Side-chain edits in a nanobody designed against a Yersinia RidA family protein

Target, a RidA family protein from Yersinia: MTELVLINSTSGQPPAGHYSHAVCAGGMVYLSGQLPVTAQGVALSQQPFDFQVRQVFANIEGILADCHCNLTSLVQVRVYLCDIALWPQFNVLYAEWLGPHKPARCVVPVPTLHHDLALEIEAVAMLPA

Starting nanobody (VHH): QVQLVESGGSLVQPGGSLRLSCAASGRTSFINVMGWFRQAPGKEREFVAAISLIVGIANYADSAKGRFTLSRDNTKNTVYLQMNSLKPDDTAVYYCAASRLAAGYDREERYQYWGQGTQVTVSS

Predicted structure:
């Protein structure tokens, strides 16, 4: 029987609720949704959208690194935007971030995110062989 | 794909001041933190200071607090370390470093890009 491995980063804030930063199971890594919140717990709701996107990307990369993964480990990316009009700007930043790597993706508009933040991203990655 | 170039290292008397700079070039779009580490002869490299390029908040090692100030120039991909009240214990090679990550700013393994270092010597 394979156990679940709960992973919480020790370099920033602990999870703010009943969840882990990531869960490893069956050779896969399941990342909890990442909001544009700094390692010190500061929500970037007063910052431009591009700053919020970059913070979320950095948070994801930090968790991937804690799981001994990198961007090429990503299998699926789910993006929640508070306003679908942000899609074109998001897509430019996203493509630059991932370069040639193209994991499965969806982008879904949502009404409101915590702290009136502009986006949240959840992801699934594969552990290296 | 990212190059970091330090400058400003010099010989200075105790109590003096120096300003180090570090310029980043290349593919800098997703560099989120820049910082300084230092290594004295025979010692391990240690954290000095780091600044978030997203929000501009700086964090300092205890040995640097109150004496050192880290700032950035938004237009030049450059960070500056102002070092005041220098002591002989501050003698070291100072390395600029940059990270794509959001946390663990005081851990050298969290930094992907490093400069070649600039020598700071504090002696009478």
């Amino acid at each position: 029987m394979t156990e679940l491995v709960l992973i919480n980063s020790t370099s920033g804030q602990p999870p703010a609720g009943h969840y882990s930063h990531a869960v490893c199971a069956g050779g896969m890594v399941y990342l909890s949704g990442q909001l544009p919140v700094t390692a010190q717990g500061v929500a970037l709701s007063q910052q431009p959208f591009d700053f919020q996107v970059r913070q979320v990307f950095a948070n994801i990369e930090g968790i991937l690194a804690d799981c001994h993964c990198n961007l090429t480990s990503l299998v699926q990316v789910r993006v929640y935007l508070c306003d679908i009009a942000l899609w074109p700007q998001f897509n430019v930043l996203y493509a630059e971030w991932l370069g040639p790597h193209k994991p499965a993706r969806c982008v879904v508009p949502v009404p409101t995110l915590h702290h009136d933040l502009a986006l949240e991203i959840e992801a699934v990655a594969m552990l290296p062989a | 794909q990212v190059q970091l170039v330090e400058s400003g290292g010099s010989l200075v008397q105790p109590g003096g001041s120096l300003r180090l700079s570090c310029a980043a070039s290349g593919r800098t779009s997703f560099i989120n933190v820049m910082g300084w580490f230092r290594q004295a002869p025979g010692k391990e490299r240690e954290f000095v200071a780091a600044i978030s390029l997203i929000v501009g908040i700086a964090n300092y090692a205890d040995s640097a607090k109150g004496r050192f100030t880290l700032s950035r120039d938004n237009t030049k991909n450059t960070v500056y370390l102002q070092m005041n009240s220098l002591k002989p214990d501050d003698t070291a090679v100072y390395y600029c470093a940059a990270s794509r990550l959001a946390a663990g700013y005081d851990r050298e393994e969290r930094y992907q890009y490093w400069g070649q270092g600039t020598q700071v010597t504090v002696s009478s």

The site was a largely helical surface comprising target residues Phe51 to Asp66, Glu96, Trp97 and neighbouring loops. All structures and changes in binding were computed, and none was checked by experiment. Numbering is sequential along each chain rather than by an antibody scheme. Each candidate was compared with the parent sequence, the best nanobody up to that point, and its edits were discarded unless stated otherwise.

The first candidate combined p.Phe30Met and p.Arg107Phe. In CDR1, Phe30 lay against target Arg54, Phe57, Glu96 and Trp97; in CDR3, Arg107 hydrogen-bonded to target Thr10 and touched Ser11. The pair was predicted to be damaging. No reliable binding arrangement emerged, perhaps because aromatic packing or the hydrogen bond was lost.

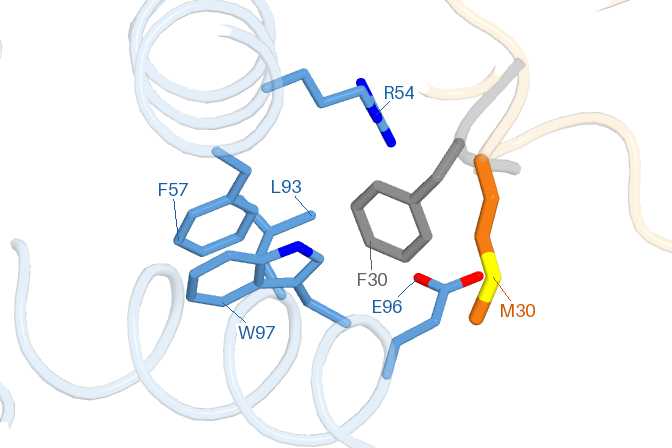
The p.Phe30Met edit beside target Arg54, Phe57 and Trp97, with the old side chain gray, the new one orange and target residues blue. Each close-up shows one of several predicted models, with close polar atoms joined by dashes; the description keeps to bonds found in a majority of the models.

Two CDR3 edits, p.Ala102Trp and p.Arg110His, replaced an alanine resting on target Ala58 and an arginine salt-bridged to target Asp66. This candidate came out behind in the prediction. Its placement was uncertain; tryptophan may have crowded the helix, and the shorter, mostly neutral histidine would replace the salt bridge poorly.

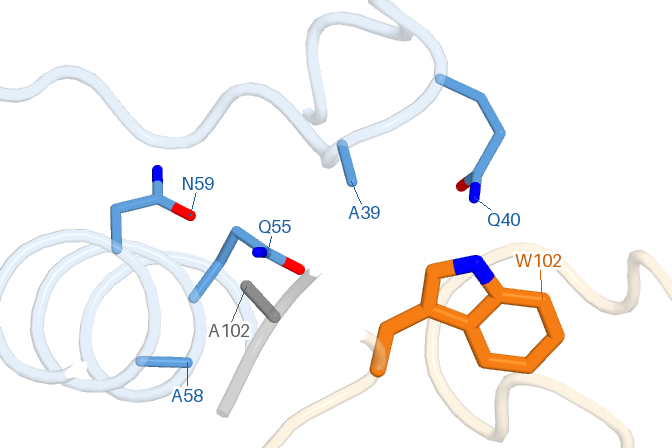
The p.Ala102Trp edit near target Gln55, Ala58 and Asn59.

In CDR1, p.Phe30Trp enlarged the ring touching target Phe57 and Trp97, while p.Asn32Leu removed an amide beside target Ala58. The result was a predicted loss. No dependable contacts were obtained, leaving excess bulk and lost polarity as possible causes.

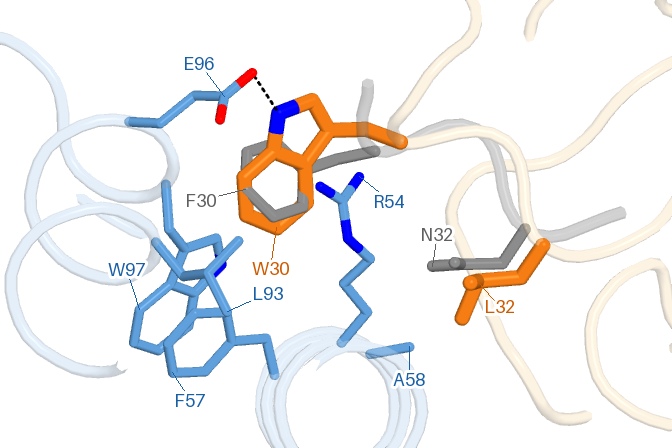
The p.Phe30Trp and p.Asn32Leu edits with target Phe57, Ala58 and Trp97.

Also in CDR1, p.Arg27Lys was paired with p.Ser29Arg. Binder Arg27 had no persistent contact, whereas Ser29 hydrogen-bonded to target Glu96 and, through its backbone, to Arg54. A large predicted gain followed, and both edits entered the parent sequence. Binder Arg29 kept the backbone bond, lay against target Leu93 and Glu96, and formed a salt bridge with the latter. Since Lys27 remained unengaged, this charge pairing was the likelier explanation, although it was not tested alone.

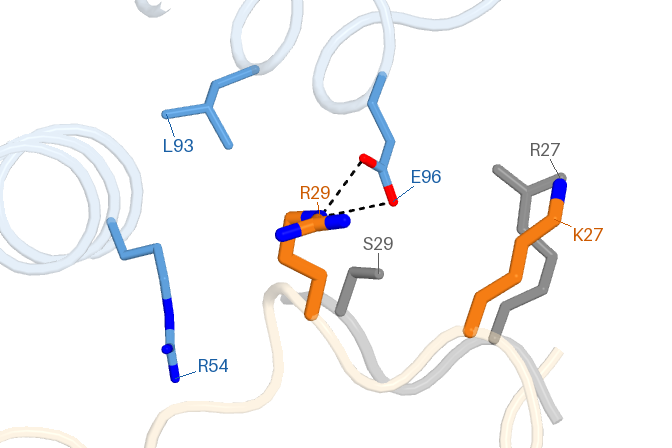
The p.Ser29Arg and p.Arg27Lys edits with target Arg54, Leu93 and Glu96.

In CDR2, p.Ser52Asp changed a residue without a stable partner, and p.Val55Ala shortened one touching target Leu44. The candidate was predicted to bind far better and became the parent sequence. Binder Asp52 grazed target Gln40, Ala55 met target Thr38, and Ile57 gained contact with target Gln40. Meanwhile, binder Arg29 and Ile54 lost contact with target Leu93 and Phe51, respectively. CDR2 may have settled more comfortably against the target loop, but these exchanges did not clearly explain so large a gain.

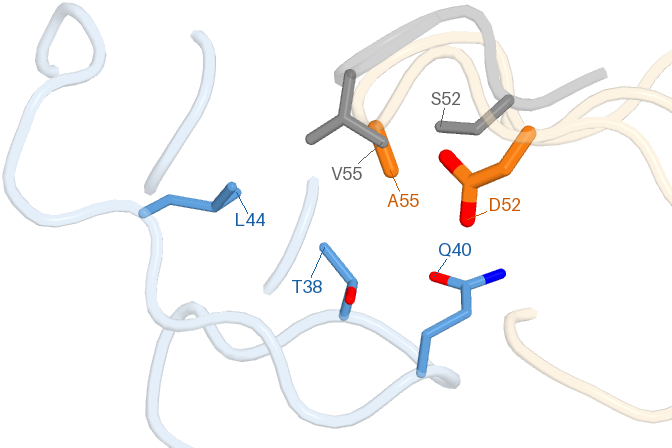
The p.Val55Ala and p.Ser52Asp edits with target Thr38, Gln40 and Leu44.

Next, p.Asp52Gln altered the residue grazing target Gln40, and p.Tyr105Phe altered an unengaged CDR3 residue. Together they came out far behind in the prediction. The nanobody shifted, neither new residue made lasting contact, and binder Ala55 left target Thr38. Aspartate may have helped to position CDR2.

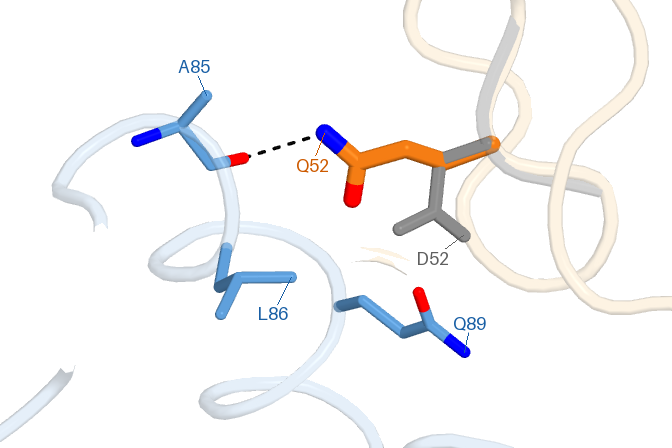
The p.Asp52Gln edit with target Ala85, Leu86 and Gln89.

The reversion p.Asp52Ser, near target Gln40, was combined with p.Arg110Asn, at the salt bridge to target Asp66. The predicted loss was large. The complex could not be modelled confidently; asparagine lacks arginine's reach and charge, although either edit could have been responsible.

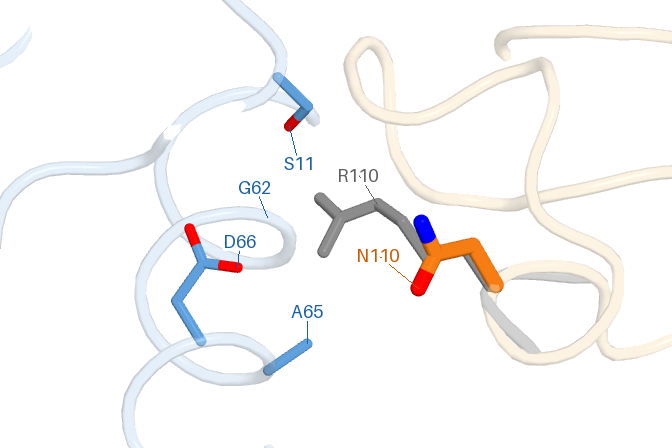
The p.Arg110Asn edit near target Gly62, Ala65 and Asp66.

The single edit p.Ala103Gly removed a methyl group from a CDR3 residue touching target Ser11. It was predicted to be advantageous and was retained. Gly103 only brushed target Ser11 and Ala39, but binder Asn32 gained a hydrogen bond to target Gln55, and binder Ile54 gained packing against target Gln47 and Phe51. The backbone bond from binder Arg29 and the contact from Ala55 were lost. A smaller, more flexible residue probably let the other loops reseat.

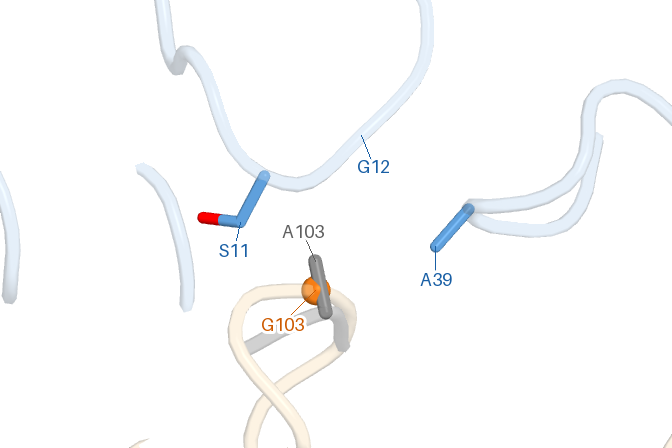
The p.Ala103Gly edit beside target Ser11, Gly12 and Ala39.

Another candidate carried p.Asp52Thr and p.Arg100Val. Binder Asp52 now skimmed target Thr38, Gln40 and Gln55, while Arg100 in CDR3 formed a salt bridge with target Glu61. The combination was predicted to be severely damaging. It gave no trustworthy complex, plausibly in part because valine could not pair with the glutamate.

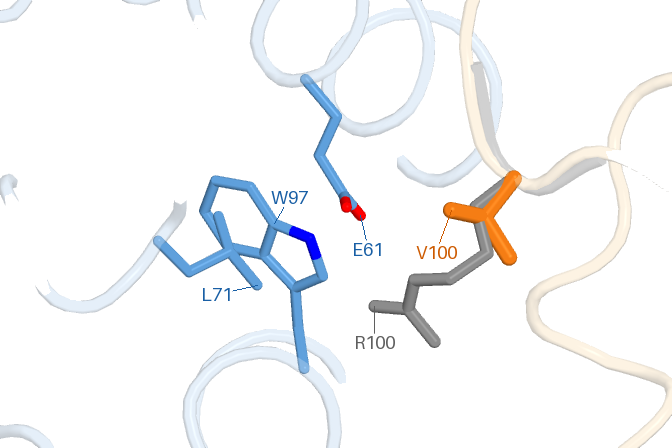
The p.Arg100Val edit near target Glu61, Leu71 and Trp97.

Within CDR2, p.Asp52Ser changed the same lightly engaged aspartate, and p.Ile54Phe replaced a residue nestled among target Leu44, Gln47, Phe51, Arg54 and Gln55. Predicted binding was far worse. The nanobody moved, taking Phe54 to target Gln89 and Val92, and binder Asn32, Ile57 and Arg107 lost interactions with target Gln55, Gln40 and Ser11, respectively. The ring may not have fitted the space that held isoleucine.

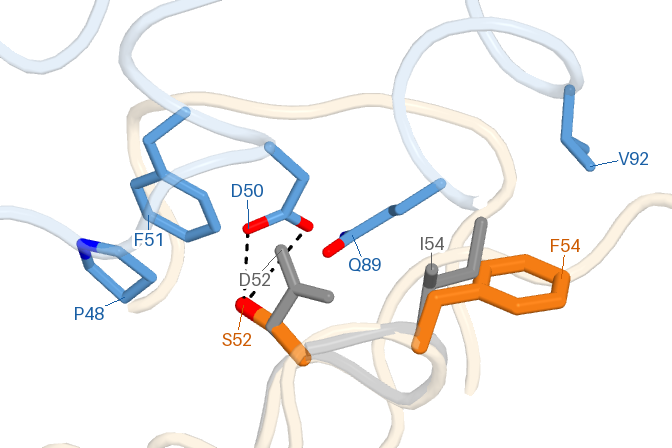
The p.Ile54Phe and p.Asp52Ser edits with target Phe51, Gln89 and Val92.

The CDR3 edits p.Ala102Phe and p.Gly104Arg enlarged two small residues. Binder Ala102 sat against target Ala58 and Asn59, sharing a backbone-to-backbone hydrogen bond with Ala58, and Gly104 grazed target Ser11. This candidate fell far behind in the prediction. Its orientation was unresolved, consistent with bulky side chains preventing a close approach to the helix.

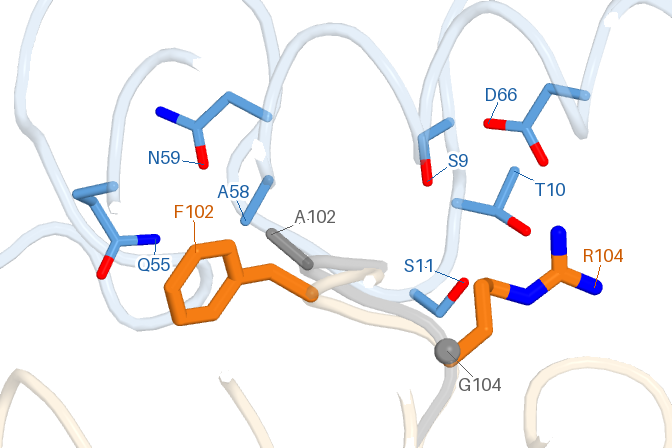
The p.Ala102Phe and p.Gly104Arg edits with target Ser11, Ala58 and Asn59.

On its own, p.Gly104Ala added a methyl group to the glycine near target Ser11. It was predicted to be tolerated, with essentially no change, and the parent sequence stood. Ala104 made no persistent contact, suggesting that the original light touch contributed little.

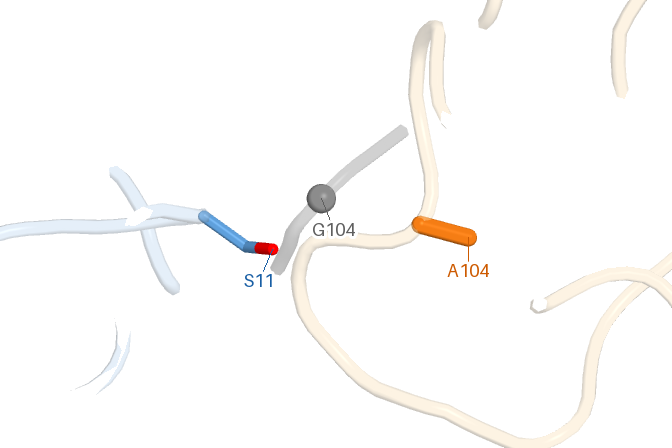
The p.Gly104Ala edit beside target Ser11.

The edit p.Arg110Tyr replaced the CDR3 arginine that bridged to target Asp66 and hydrogen-bonded to the backbone of target Gly62. A large predicted loss resulted, with no reliable placement. This edit isolated the position and suggested that it needed a long, positively charged side chain, in keeping with the histidine and asparagine candidates.

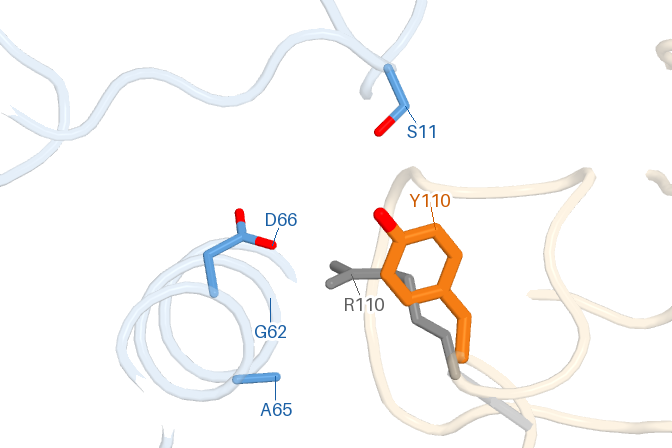
The p.Arg110Tyr edit near target Gly62, Ala65 and Asp66.

Then p.Asp52Thr, bordering target Thr38, Gln40 and Gln55, was paired with p.Leu101Ser, at a CDR3 residue lying over target Glu61 and Gly62. The candidate was predicted to bind far worse. Its contacts could not be established; serine would cover less of the helix, but the CDR2 edit may also have mattered.

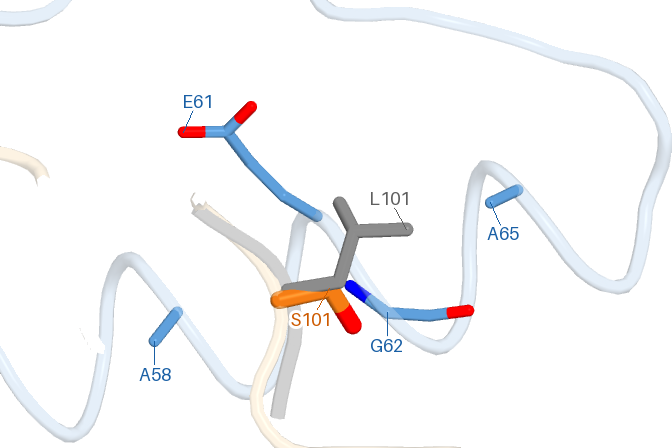
The p.Leu101Ser edit near target Ala58, Glu61 and Gly62.

With p.Asn32His and p.Ile54Thr, the edits fell on the hydrogen-bond partner of target Gln55 and the isoleucine beside target Leu44 and Phe51. They were predicted to be strongly damaging. No convincing complex formed, possibly because histidine disturbed the bond or the smaller, polar threonine packed poorly.

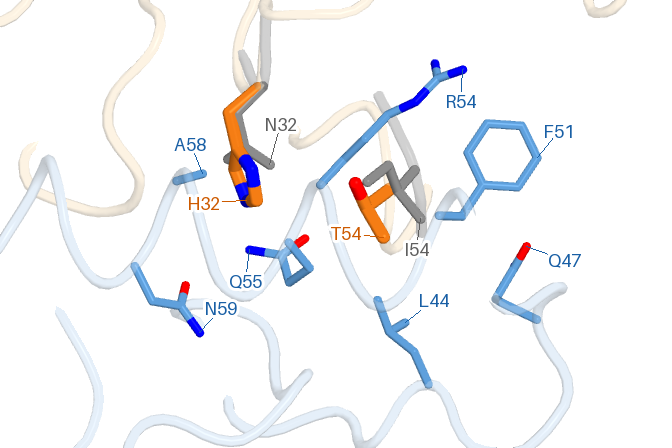
The p.Ile54Thr and p.Asn32His edits with target Leu44, Phe51, Gln55 and Ala58.

The pair p.Ile57Val and p.Arg110Ile trimmed a CDR2 residue touching target Gln40 and Val42 and replaced the partner of target Gly62 and Asp66. It came out far behind in the prediction. The binding geometry was uncertain, and loss of the arginine's charge was again a plausible cause.

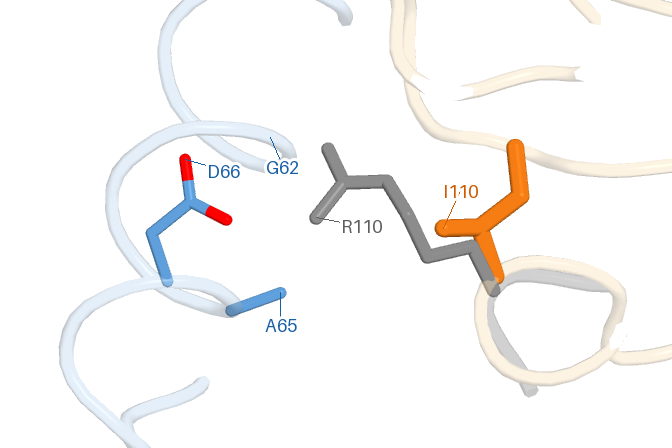
The p.Arg110Ile edit near target Gly62, Ala65 and Asp66.

The best design carried p.Arg27Lys, p.Ser29Arg, p.Ser52Asp, p.Val55Ala and p.Ala103Gly. It had a confidently modelled interface and was predicted to bind far better than the starting nanobody.

Final sequence: QVQLVESGGSLVQPGGSLRLSCAASGKTRFINVMGWFRQAPGKEREFVAAIDLIAGIANYADSAKGRFTLSRDNTKNTVYLQMNSLKPDDTAVYYCAASRLAGGYDREERYQYWGQGTQVTVSS

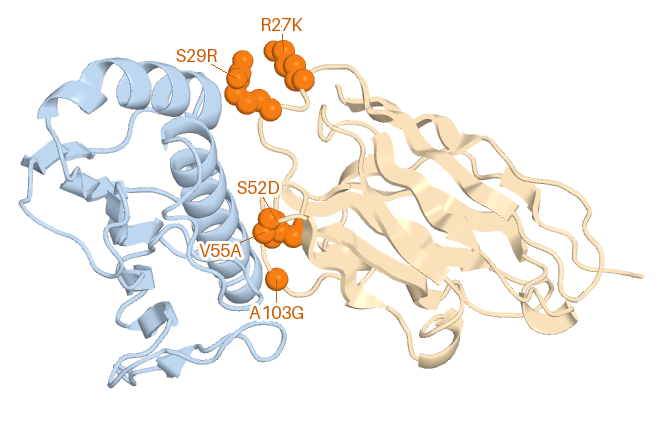
The whole final complex, with the target pale blue, the binder pale orange and side chains differing from the start as orange spheres.

Overall, the predictions favored binder arginines facing the target's acidic residues: Arg29 at Glu96, despite the like charge of nearby target Arg54; Arg100 at Glu61; and Arg107 and Arg110 at Asp66. Of these, only Arg110 was edited alone. They also favored well-fitted hydrophobic side chains, with binder Phe30 on target Phe57 and Trp97, Ile54 by target Leu44 and Phe51, Ile57 by target Val42, and Leu101 over target Gly62. Binder Asn32 supplied an amide for target Gln55, and small residues suited binder positions 55, 102 and 103.

The changes to avoid, according to the predictions, were removing the interface arginines and adding aromatic bulk at binder positions 30, 54 or 102, although most of that evidence came from paired edits. Binder Asp52 also appeared worth keeping: its contacts were slight, yet every candidate that replaced it, always alongside another edit, was predicted to bind far worse.